# Designing a minibinder for a Drechmeria coniospora cell wall protein

The starting design is a 66-residue minibinder that lays two helices against a largely helical surface of a cell wall protein from the fungus Drechmeria coniospora. All structures and binding outcomes here are computed, not measured.

Target: MRLSNAFVLATTASAAAVSSPALPADDILLAINQSLRLVDSRAAMLVSQVRHGAINNVGTLADSYHELIFSLRGAVRAVDDVWRPLPKDAPMRIVESLRPFQKIPASLRSALKERLDAIAERPGGCQAVDDNNRQLGLDFDRLYWEIASSSSFSAIHETVSSQQKQFETAMRELTDEFSSRCLRRAQASA

Starting design: DTWKEIKKIFFAYYFDFLEKNGYSDEEIVDEMREVFDKYYKAYNSGEKISVEEFDSEMKKLYDKVN

Folding the sequences together gives this model.
Amino acid sequence: MRLSNAFVLATTASAAAVSSPALPADDILLAINQSLRLVDSRAAMLVSQVRHGAINNVGTLADSYHELIFSLRGAVRAVDDVWRPLPKDAPMRIVESLRPFQKIPASLRSALKERLDAIAERPGGCQAVDDNNRQLGLDFDRLYWEIASSSSFSAIHETVSSQQKQFETAMRELTDEFSSRCLRRAQASA
Amino acid sequence: DTWKEIKKIFFAYYFDFLEKNGYSDEEIVDEMREVFDKYYKAYNSGEKISVEEFDSEMKKLYDKVN
Repeated sequence: MRLSNAFVLATTASAAAVSSPALPADDILLAINQSLRLVDSRAAMLVSQVRHGAINNVGTLADSYHELIFSLRGAVRAVDDVWRPLPKDAPMRIVESLRPFQKIPASLRSALKERLDAIAERPGGCQAVDDNNRQLGLDFDRLYWEIASSSSFSAIHETVSSQQKQFETAMRELTDEFSSRCLRRAQASA
Repeated sequence: DTWKEIKKIFFAYYFDFLEKNGYSDEEIVDEMREVFDKYYKAYNSGEKISVEEFDSEMKKLYDKVN
């Protein structure tokens, strides 16, 4: 243990020294793309939790929203931390990683429609889901803007901005539709 | 960095507007985006940009509802 701890501490100090030098440009791009793929994975997990989860489980649905929001904020940080030139194909790889986002609002909308009654039957269920949907829209919008506003990604500025507008429109529509229908359903039960 | 200042101002107005008004004023949200895009294109083409003028343009849009 003592010699192992000494080598671990020396290795940790060497790892700390390695973390001081700038990451290679390929590693920075990989981190960004992994962050975006995590967002997509967490979105799929949220949709699955809405569609198949126990809605009466107070913490589980909220936890799934939180995990997705947290991944979005991590992706924003990864993009914001770019300070080195990236490979010439980096803009195209970013667009490829963003493209699956376009399916998220429709998937979430479908799952929420299937579970509307179950959500509305919970005290405060409609408001909790509505609040989370609105926060999700803001965090996605921030991620899109962080990419679109980066001078490192100027070649894809219009493409990202167009995808952002499509996503925002779809997200707003699902949020307003759910809020209206869920609250009416909850009031009809009272 | 001038561009970092532009981004800070945009995010401050744009997201505060969305938190207060939502997307119900889609026209103003689109106008904020158009102002940002104009300055983004100017900056990337090497044109000089004014942080003070950008702030004024964003404030004008923000104040239309608030």

Below, residues numbered 80 or higher belong to the target, and the rest to the binder. Binder F10, F11, Y14, R33 and F36 gather around target W145. F15 and L18 cover L138, Y40 lies against S149, S154 and H157, and loop residue Y23 meets E168 and R172. Each design modifies the current lead, initially this starting sequence.

## Design 1

Is F10->I bad news for binding?

Prediction: Yes, binding suffers.

Isoleucine still touches W145, but neighboring F11 loses its contact there. A flat ring may support this cluster better than a smaller, branched side chain. The current lead stays.

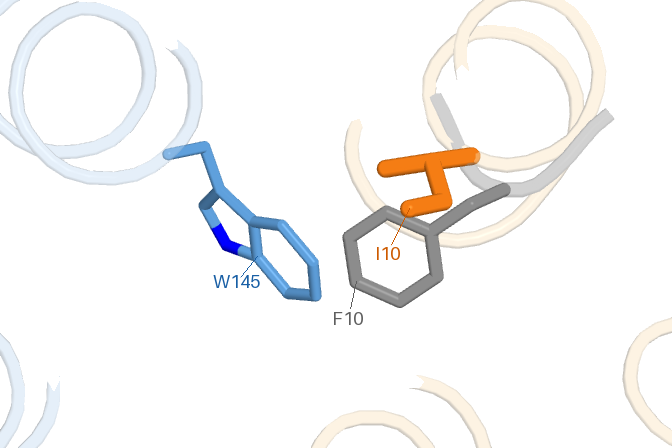
F10->I beside target W145, with the old side chain gray, the new one orange and target residues blue. Dashes in these pictures mark polar contacts in a single prediction; the text goes by what most predictions agree on, which may be fewer bonds.

## Design 2

What is the effect of N44->M on binding?

Prediction: Positive.

On the second helix, asparagine only grazes S151 and S154, while methionine settles against both. Its longer, flexible side chain probably fills this edge better, even though Y14 and Y40 each lose a hydrogen bond. This becomes the current lead.

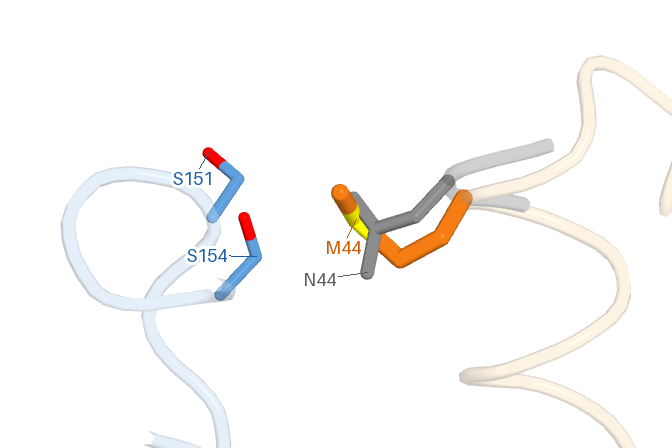
N44->M beside target S151 and S154.

## Design 3

Does K7->R + F36->Y + Y40->F + M44->L bind more strongly or more weakly than the current lead?

Prediction: More weakly.

R7 adds hydrogen bonds to E146 and S149, and Y36 reaches H157. However, F40 trades S149 for S154, and L44 loses S151. The contacts single out no culprit, and the replacements are dropped.

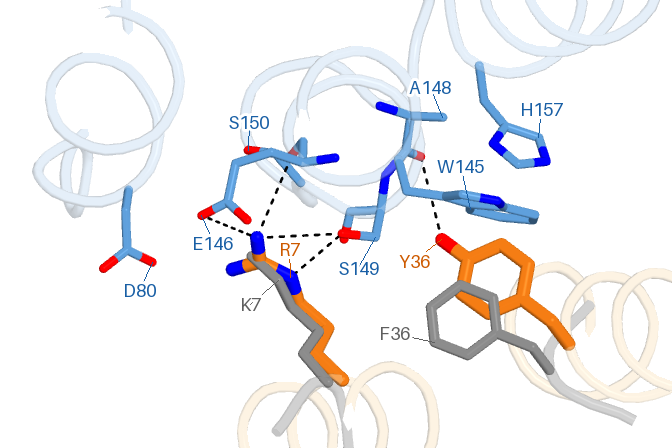
K7->R + F36->Y near target W145, E146, S149 and H157.

## Design 4

How is binding affected by F11->R + E26->P?

Prediction: Positively, by a large margin.

F11, on the first helix, rests against R142, W145 and E146. Arginine keeps the W145 contact and forms salt bridges with D80 and E146, plausibly outweighing repulsion from R142. Proline gives up E26's salt bridge to R172 and makes no lasting contact. Their contributions cannot be separated, and both enter the current lead.

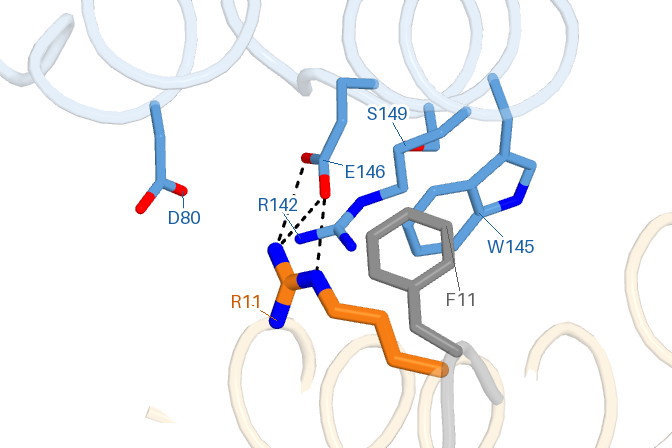
F11->R among target D80, R142, W145 and E146.

## Design 5

Does Y23->K spell trouble for binding?

Prediction: Yes, binding weakens.

The loop tyrosine lies against E168 and R172 and hydrogen-bonds to E168. Lysine abandons both, gaining a salt bridge with D176 but approaching positively charged R134. The bridge apparently cannot compensate, so tyrosine stays.

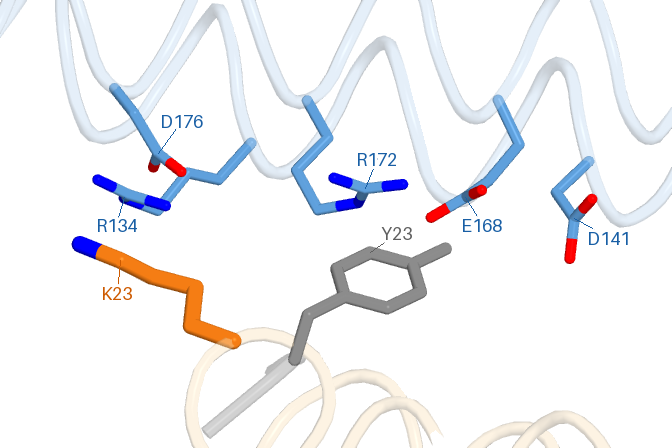
Y23->K near target R134, E168, R172 and D176.

## Design 6

What is the effect of F15->M + L18->Y + V29->E + Y40->F on binding?

Prediction: Strongly negative.

The binder cannot be placed reliably, so its new contacts are unknown. These replacements disturb F15 beside W145 and L18 beside L138, and may put a negative charge near E168. None can be blamed individually, and none is kept.

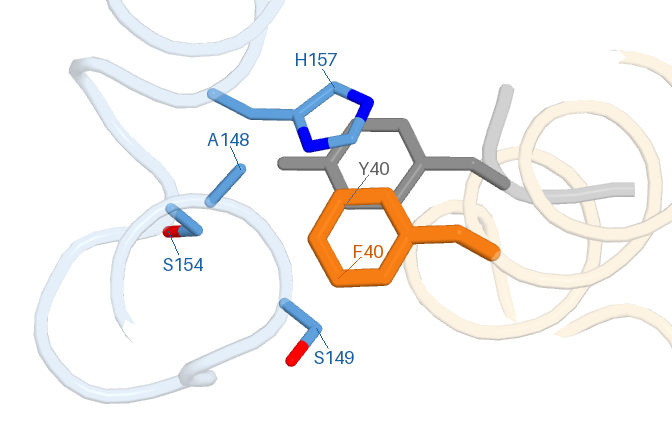
Y40->F near target A148, S149, S154 and H157.

## Design 7

Which better describes R11->L + Y40->T: a stronger binder than the current lead, or a weaker one?

Prediction: A much weaker one.

Leucine touches R142 and W145 but cannot form arginine's salt bridges. The short threonine keeps H157 and loses S149. Either loss could matter, and the current lead stands.

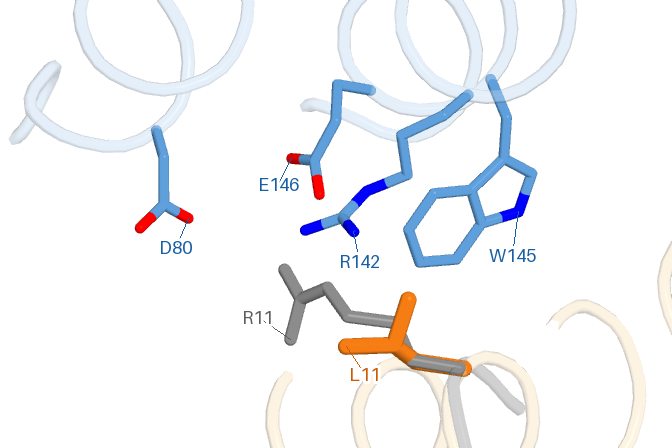
R11->L among target D80, R142, W145 and E146.

## Design 8

How does binding respond to Y23->Q + R33->H + D37->T + Y40->I?

Prediction: Very negatively.

No dependable binding arrangement emerges. Two contacting aromatic rings disappear along with R33, which bridges to D141 and E168. Histidine is shorter and mostly uncharged, so probably a poor substitute, but the cause remains unresolved. The design is set aside.

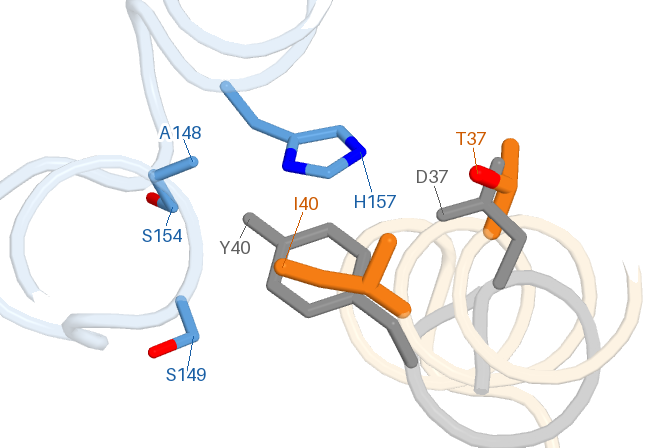
Y40->I + D37->T near target S149, S154 and H157.

## Design 9

Is R11->F + K41->N bad for binding?

Prediction: Yes, binding suffers greatly.

Phenylalanine rests against R142, W145 and E146 without the salt bridges, and K7 loses its W145 contact and its hydrogen bond to S149. N41 has no stable partner, but K41 only brushes E158, so position 11 is the likelier cause. Neither replacement is kept.

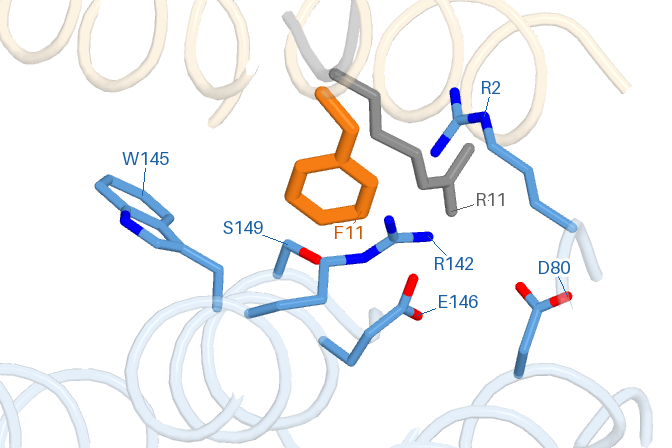
R11->F among target D80, R142, W145 and E146.

## Design 10

What does Y23->F + V29->I + Y40->F + K41->Y do to binding?

Prediction: Helps.

Without its hydroxyl, F23 loses the hydrogen bond to E168 but spreads its contacts to G137, L138 and D141. F40 adds S154, and Y41 lies against H157 and E158, hydrogen-bonding to the latter. I29, like valine, only skims E168. Broader ring contact may explain the gain, and all four join the current lead.

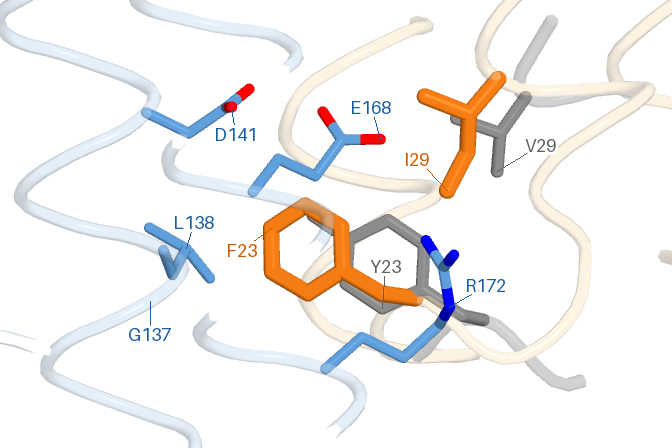
Y23->F + V29->I near target G137, L138, D141, E168 and R172.

## Design 11

Is R11->F + E19->K + F23->Y + Y41->K a stronger or weaker binder than the current lead?

Prediction: A far weaker one.

Position 11 again loses its salt bridges. Y23 hydrogen-bonds to D141 but leaves G137, L138 and E168. K41 bridges to E158 but gives up H157, while position 19 touches L138 with either charge. Several losses may add up, and the current lead is unchanged.

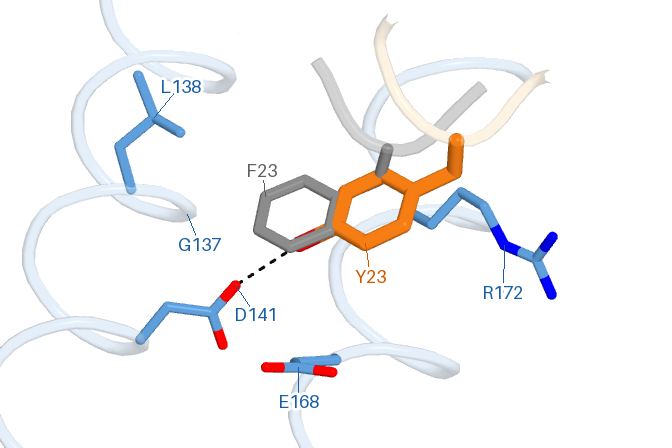
F23->Y near target G137, L138, D141, E168 and R172.

## Design 12

How is binding affected by K7->M + Y14->R + F23->V + F36->L?

Prediction: Very negatively.

The model finds no trustworthy placement. Three aromatic rings are removed, including F36 beside W145, and methionine cannot reproduce K7's hydrogen bond to S149. Lost shape fit is a plausible but unconfirmed reason. Nothing carries forward.

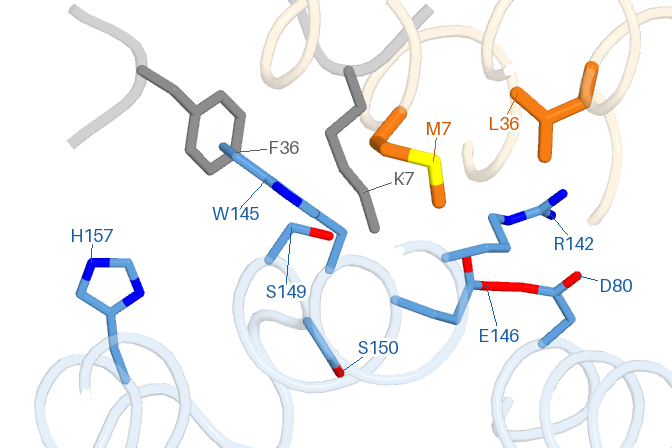
K7->M + F36->L near target W145, E146 and S149.

## Design 13

Is R11->F + M44->N bad news for binding?

Prediction: Yes, binding falls.

Restoring these starting residues removes the bridges to D80 and E146 and loosens the contact with S154. Y14 gains hydrogen bonds to W145 and E168, apparently too little to compensate. R11 and M44 stay.

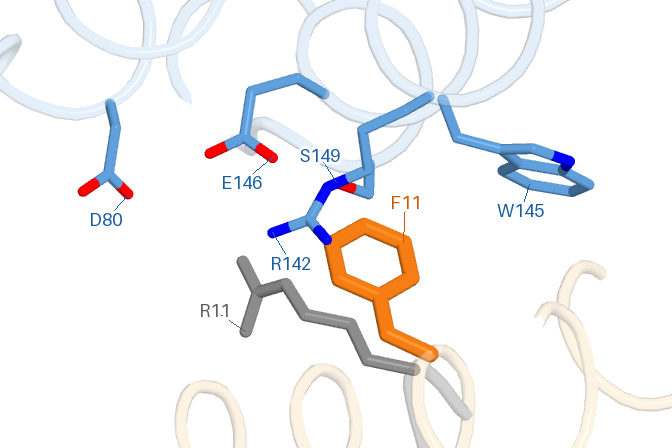
R11->F beside target D80, R142, W145 and E146.

## Design 14

What is the effect of Y14->F + F36->Y + D37->Y + Y41->F on binding?

Prediction: Strongly negative.

The bound arrangement is too uncertain to interpret. The phenylalanines lack the hydroxyls that bond Y14 to D141 and Y41 to E158, while the new tyrosines might crowd the surface near H157, D37's hydrogen-bond partner. The current lead remains.

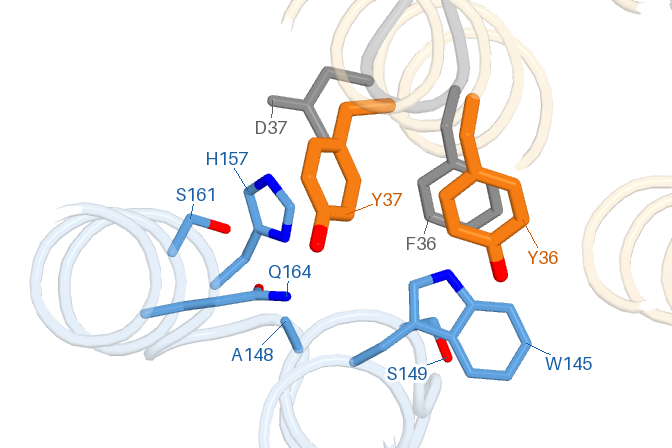
F36->Y + D37->Y near target W145, S149 and H157.

## Design 15

Does F15->D + F23->Y make a stronger or weaker binder than the current lead?

Prediction: A much weaker one.

F15 lies against R142 and W145, whereas aspartate hardly reaches R142, despite their opposite charges. Y23 retains only E168 and R172, and R11 loses its bridge to D80. Reduced nonpolar contact is a likely cause. Both replacements are discarded.

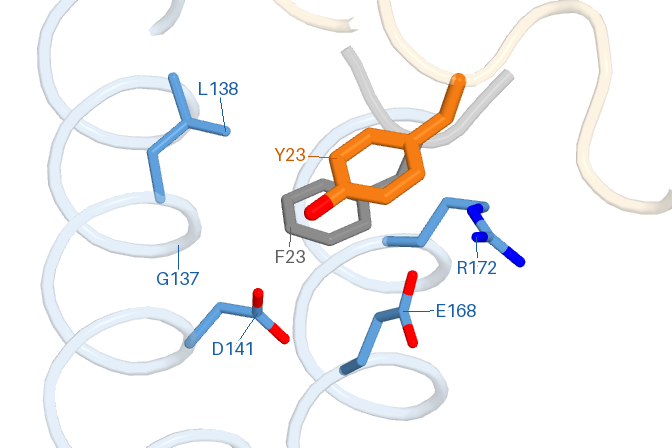
F23->Y beside target G137, L138, D141, E168 and R172.

## What this target wants

Design 10 is the best overall, with a confidently modelled interface and much stronger predicted binding than the start. It carries F11->R + Y23->F + E26->P + V29->I + Y40->F + K41->Y + N44->M.

Final design: DTWKEIKKIFRAYYFDFLEKNGFSDPEIIDEMREVFDKYFYAYMSGEKISVEEFDSEMKKLYDKVN

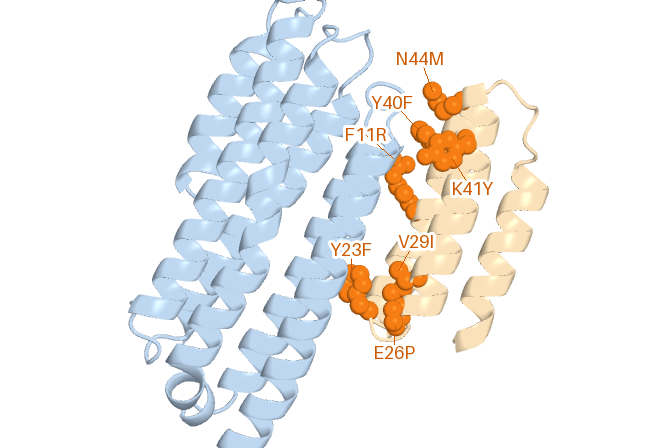
The final complex, with the target pale blue, the binder pale orange and side chains that differ from the start as orange spheres.

The predictions favor aromatic rings at binder positions 10, 15 and 36 around target W145, and arginine at 11 to reach D80 and E146. They favor phenylalanine at 23 against the patch from G137 to R172, rings at 40 and 41 beside H157, and methionine at 44 against S154. K7, Y14, R33 and D37 supply hydrogen bonds or salt bridges and remain in the best design.

The predictions disfavor isoleucine at 10 and lysine at 23, as well as every design that replaces R11 or F15 or puts a nonaromatic residue at 40. Only positions 10, 23 and 44 are tested alone, so the other preferences are inferred from combinations.